# Fitting a minibinder to a Clan AA aspartic protease

The starting design is a 64-residue minibinder that rests its first helix, the following loop and its first strand against a Clan AA aspartic protease from Bacteroidota.

Target sequence: MKTILPITIFPIENDGFHLKVIITINGIAANAIIDTGASRSVFDETRIQSYIGDDSLEEHDRLSSGLGTNTMTSKKVLLANLKLGKVEIVDYDATILDLKHVNQSYEKLDLAPIDGIIGGDILTDYKAVIDYEKKKLILSTP

Starting design: MDKELERLMRKYMVYPIGDPEDDDLWYFPVPAGGIKYEAKAKTEEEILKKLKKVLLEIVEKENQ

Binder helix residues R10, K11 and Y12 lie along the target loop running from L109 to A112. Just past the helix, binder M13 settles among target F10, K20, Y106 and L111. Farther along, binder Y15 meets target T8, binder E21 pairs with target K134, and binder P29 leans on target P6.

All structures and effects here are computed rather than measured, with each outcome drawn from a comparison of predicted interfaces. Each round makes substitutions in the template, the best binder so far.

## 1. E21K

Binder loop residue E21 forms a salt bridge with target K134, and E21K reverses its charge. Predicted affinity is essentially unchanged, and the template stays. The lysine finds no lasting partner, which suggests that the bridge contributes little, as is common for ion pairs open to water.

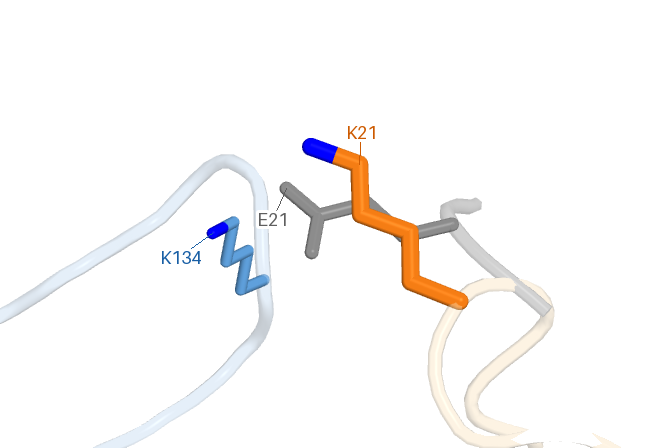
E21K beside target K134, with the old side chain in gray, the new one in orange and the target in blue. Here and below, any dashes link polar atoms that lie close in one sampled model; the text goes by what most predictions agree on, which may be fewer bonds.

## 2. Y12F

Y12F removes the hydroxyl from a binder helix residue that rests on target A112. The modelled interface holds about level, and the substitution is not adopted. Phenylalanine lies against the same alanine, so the hydroxyl appears dispensable for this contact.

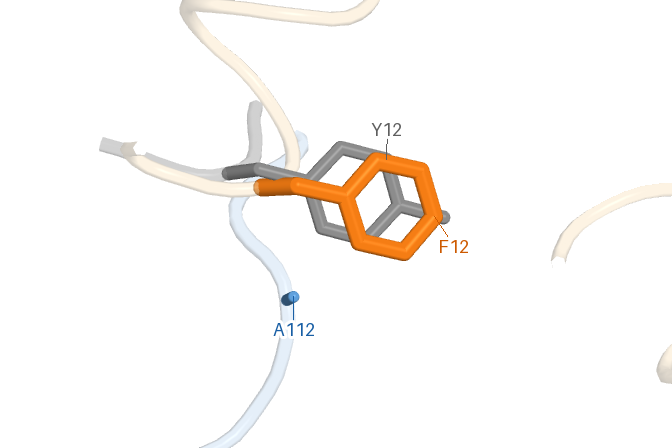
Y12F next to target A112.

## 3. P31E/G33N

In the binder, strand residue P31 grazes target I22 and A29, while loop residue G33 has no stable contact. With P31E/G33N, predicted affinity decreases, and the binder can no longer be placed reliably. A carboxylate may be unwelcome beside nonpolar side chains, or the loop may need the flexibility of glycine; the pair does not separate these possibilities.

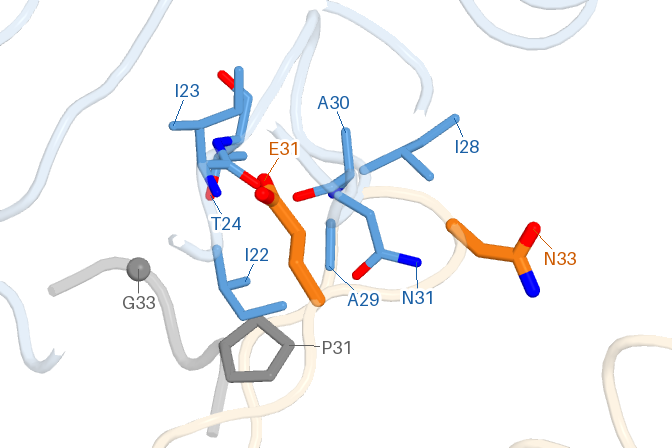
P31E/G33N overlaid on the template's pose, near target I22, A29 and N31.

## 4. M13W/G34T

M13W/G34T enlarges the binder methionine lying among target F10, K20, Y106 and L111, and adds a side chain at binder G34, which has no regular partner. The modelled interface deteriorates, leaving no dependable binding arrangement. The rigid indole may be too bulky for the methionine's space, although the threonine could also strain its loop.

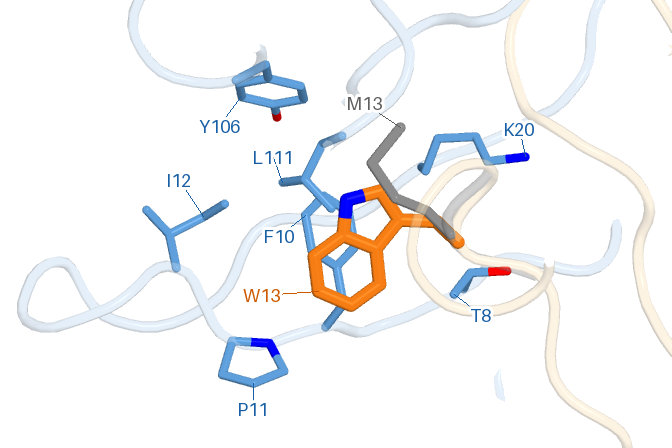
M13W superposed on the template's pose, among target F10, K20, Y106 and L111.

## 5. E21Q/P29R

E21Q/P29R neutralizes the binder's partner for target K134 and puts arginine in place of the proline touching target P6. Predicted affinity is lower, and the binder's position becomes uncertain. Since position 21 tolerates a charge reversal in round 1, suspicion falls on the arginine, a long, charged residue facing a largely nonpolar patch.

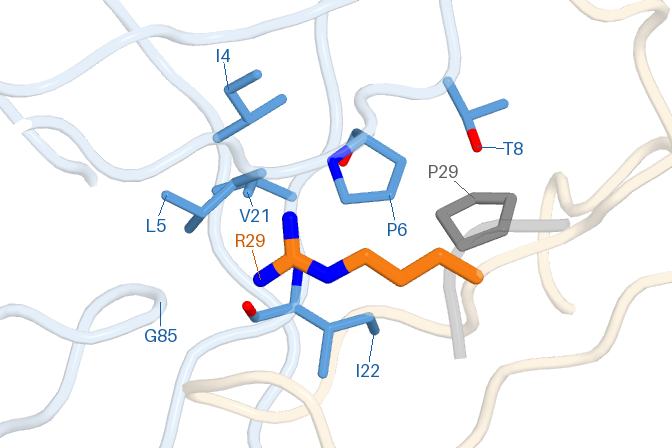
P29R in the template's pose, with target I4, P6, T8 and I22.

## 6. M13F/K36F

M13F/K36F installs phenylalanine at binder M13, beside target F10 and Y106, and at binder K36, a second-strand residue without a persistent contact. Predicted affinity decreases. No trustworthy pose emerges to show what the rings do. A flat ring may follow the target's contours less well than methionine, but either substitution could be responsible.

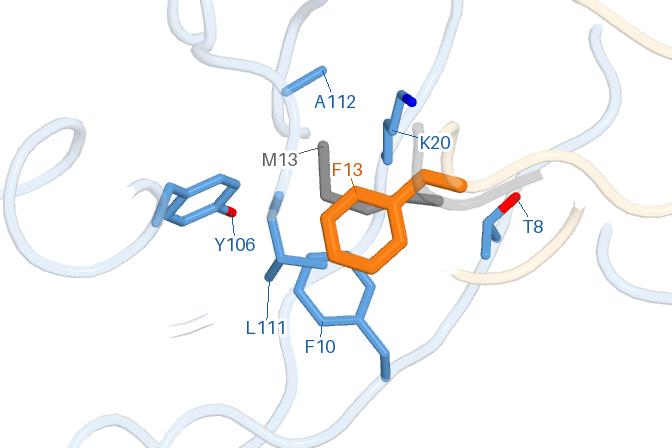
M13F among target F10, K20, Y106 and L111.

## 7. M13K

M13K keeps a long, unbranched binder side chain against target F10, K20, Y106 and L111, but gives it a positive charge. The modelled interface deteriorates and loses its defined geometry. This time the effect belongs to position 13 alone. Length and flexibility seem insufficient: lysine would have to shed water among nonpolar groups, close to the like charge of target K20.

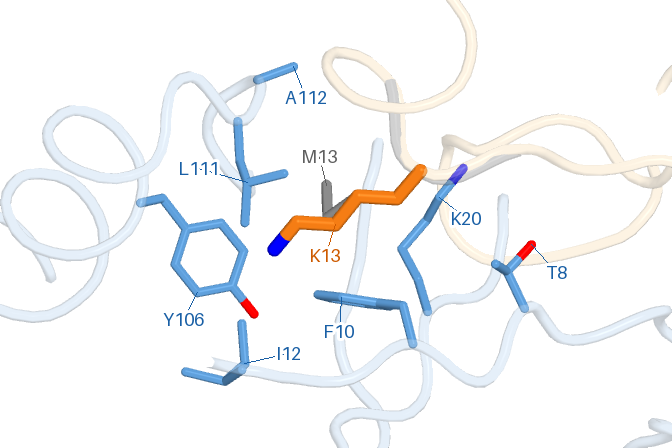
M13K laid onto the template's pose, near target F10, K20, Y106 and L111.

## 8. K11Q

Binder K11 forms a salt bridge with target D110, lies against target L111 and shares a backbone hydrogen bond with target A112. K11Q removes its charge. Predicted affinity is lower, with no reliable placement of the binder. Glutamine could still supply the backbone bond, so the likely loss is the ion pair or the packing of lysine's longer stem.

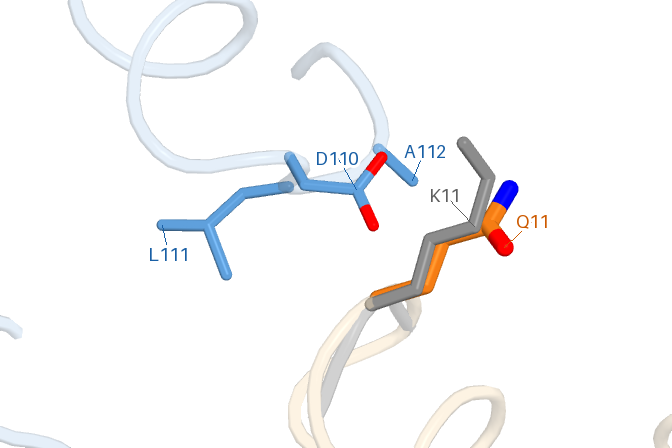
K11Q overlaid on the template's pose, beside target D110, L111 and A112.

## 9. M13G/K36Y

M13G/K36Y strips away the binder side chain that meets target F10 and Y106, and places tyrosine at the unengaged binder position 36. Predicted affinity decreases, and the complex is poorly defined. Glycine offers little packing and loosens the backbone. The tyrosine may contribute, but all the variants at position 13 are consistent with a preference for methionine's pliable, nonpolar chain.

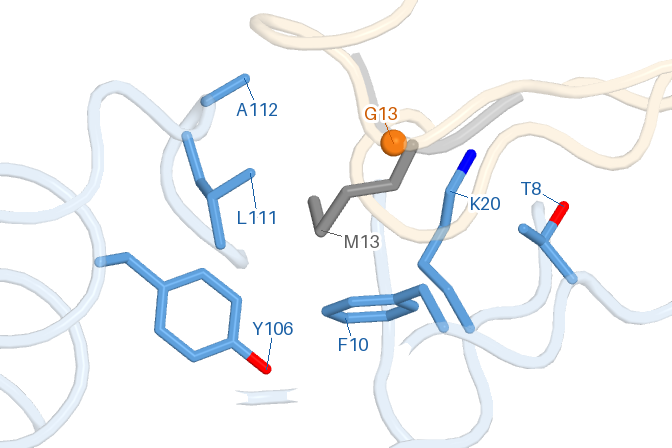
M13G set in the template's pose, with target T8, F10, K20 and Y106.

## 10. R10Y

Binder R10 donates a hydrogen bond to the backbone of target L109, and R10Y exchanges it for an aromatic residue. The modelled interface deteriorates. With the pose uncertain, no new contacts can be assigned. Tyrosine probably cannot match the reach and flexibility with which arginine approaches a backbone carbonyl, and it brings no positive charge to the neighborhood of target D110.

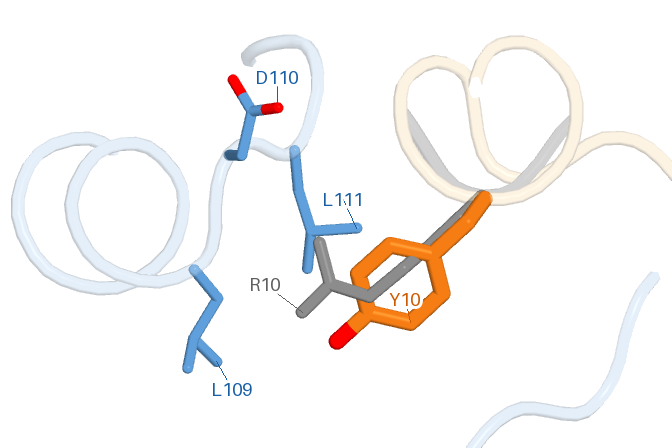
R10Y beside target L109, D110 and L111.

## 11. R10W/E21Y

R10W/E21Y puts aromatic rings at the binder positions that bond to the target's L109 backbone and K134 side chain. Predicted affinity is lower, and no convincing pose results. Position 21 seems permissive in round 1 and position 10 sensitive in round 10, making the missing arginine the likelier cause.

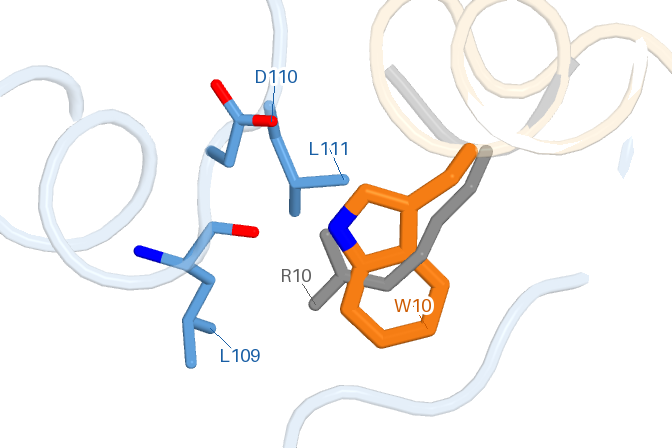
R10W superposed on the template's pose, near target L109, D110 and L111.

## 12. Y27E

Binder Y27, on the first strand, only brushes target P6 and K136. Y27E makes it acidic. Predicted affinity decreases, and the binder lacks a well-defined position. Such light contacts do not readily explain the result; tyrosine may help support the binder's own strand.

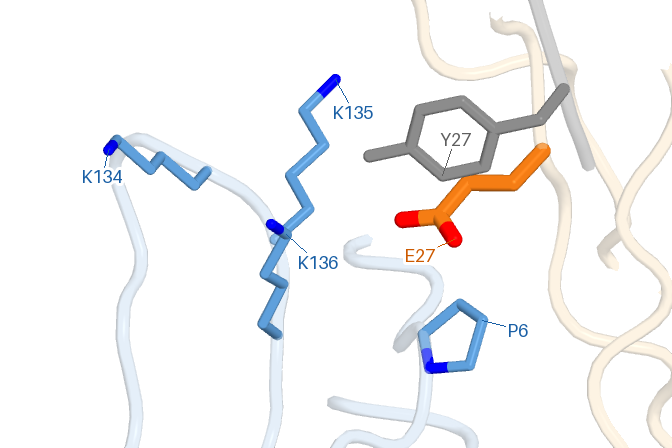
Y27E in the template's pose, with target P6, K134, K135 and K136.

## 13. P29A

P29A replaces the binder strand proline resting on target P6 with alanine. Predicted affinity increases, and this variant becomes the template.

The binder shifts on the target. Its new A29 just skims target I22, while binder P31 gains packing against target A30 and N31. The benefit therefore seems indirect. Proline restricts the backbone and lacks an amide hydrogen, so a small residue free of those constraints may let the strand settle better, without the bulk and charge of the arginine in round 5.

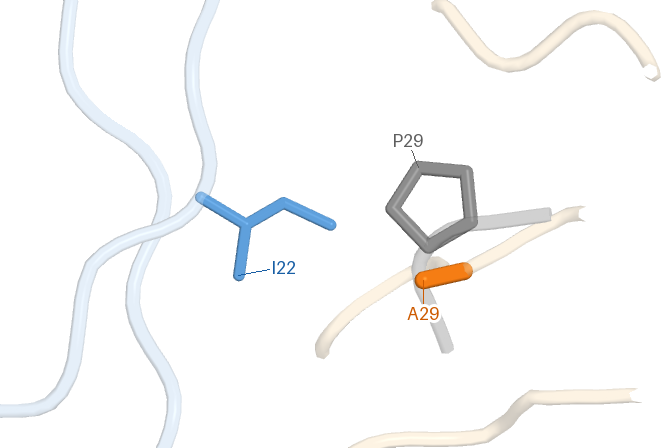
P29A near target I22, with the earlier binder laid onto the variant's pose.

## 14. Y12F/A29F

Y12F/A29F alters the binder tyrosine on target A112 and the alanine lightly touching target I22. The modelled interface deteriorates sharply, with no credible pose remaining. Y12F alone is neutral on the earlier template, which points toward A29F. Taken with round 5, this suggests that position 29 has little room for a large side chain, whether charged or nonpolar.

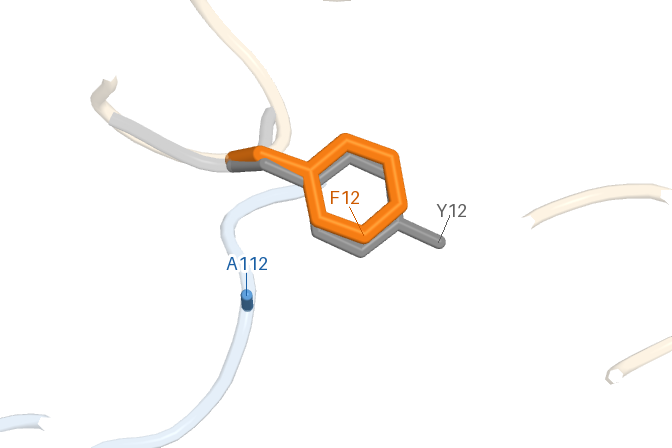
Y12F beside target A112.

## 15. Y12R/P31A

Binder Y12 lies on target A112, and binder P31 now sits against target I22, A29, A30 and N31. With Y12R/P31A, predicted affinity is much higher, and both substitutions enter the template.

The arginine keeps the contact with target A112. Binder A31 still meets target I22 and makes a backbone hydrogen bond to target N31, while binder M13 loses a backbone hydrogen bond to target K20. Replacing proline frees an amide hydrogen, a plausible source of the new bond and the gain, although neither substitution is tested alone. Glutamate also frees that amide in round 3, but it is larger and charged, and comes with G33N on a different template.

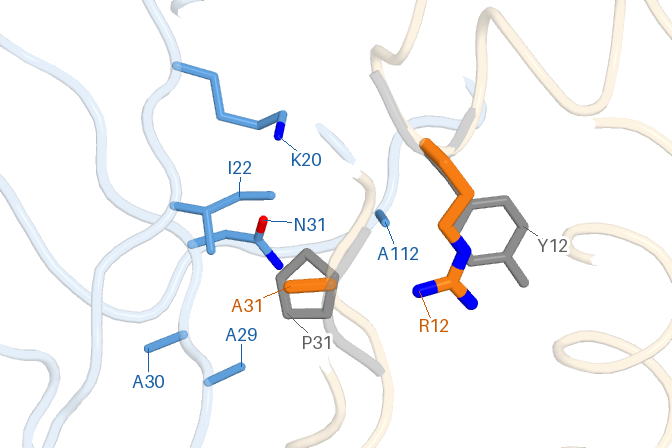
Y12R/P31A with target I22, A29, N31 and A112.

## 16. R12Y/D23E

R12Y/D23E returns tyrosine to the binder position on target A112 and lengthens an acidic loop residue that has no settled contact. The modelled interface improves, and the pair is carried forward.

Binder Y12 rests on target A112 as the arginine does, and binder E23 remains unengaged, so the contacts leave the gain unexplained. The result does suggest that arginine at position 12 is not needed for the advance in round 15.

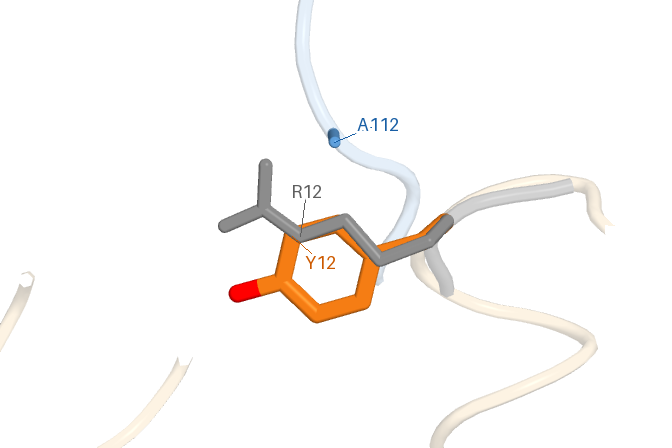
R12Y next to target A112.

## 17. R10V/Y27D

In this template, binder R10 bonds to the backbone of target L109 and forms a salt bridge with target D110, while binder Y27 presses against target P6. R10V/Y27D shortens both side chains. Predicted affinity decreases steeply, and the template is retained.

The valine makes only glancing contact with target L111, and the aspartate has no stable partner. Binder M13 regains its backbone hydrogen bond to target K20, evidently without compensating. Losing the arginine's polar bonds, the tyrosine's packing or both could account for the decline.

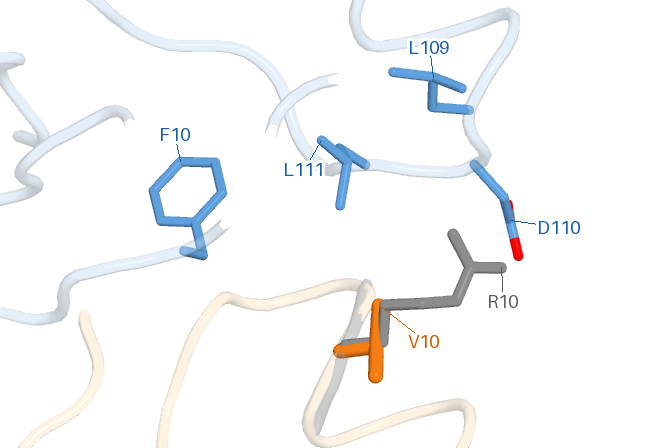
R10V near target F10, L109, D110 and L111.

## The final design and what the target wants

The best design is the template from round 16. It differs from the start by D23E/P29A/P31A, with much higher predicted affinity and a confidently modelled interface.

Final design: MDKELERLMRKYMVYPIGDPEDEDLWYFAVAAGGIKYEAKAKTEEEILKKLKKVLLEIVEKENQ

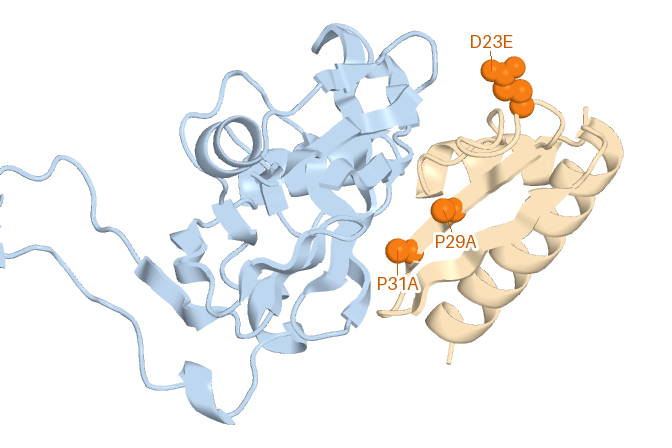
The whole final complex, with the target in pale blue, the binder in pale orange and the side chains changed by D23E/P29A/P31A as orange spheres.

Along the target loop from L109 to A112, the predictions favor long, positively charged side chains. Binder R7, R10 and K11 all pair with target D110, and the latter two also bond to the loop's backbone. Binder position 12 is more permissive, since tyrosine, phenylalanine and arginine all reach target A112.

Against target F10, K20 and Y106, the preferred binder residue is a flexible, uncharged methionine at 13, its backbone bonded to target T8. Binder tyrosines extend the interface: Y27 covers target P6, and the untested Y15 meets target T8 and K135 while bonding to the backbone of target I9.

Near target I22, the predictions favor small residues with free backbone amides, here alanine at binder positions 29 and 31. In this arrangement, binder A31 and G34 make backbone hydrogen bonds to target N31 and A29, respectively, and binder K36 lies against target I22.

The predictions argue against tyrosine at binder position 10, loss of charge at 11, lysine at 13 and an acid at 27. Less directly, paired substitutions warn against tryptophan or valine at 10, rings or glycine at 13, bulk at 29 and glutamate at 31.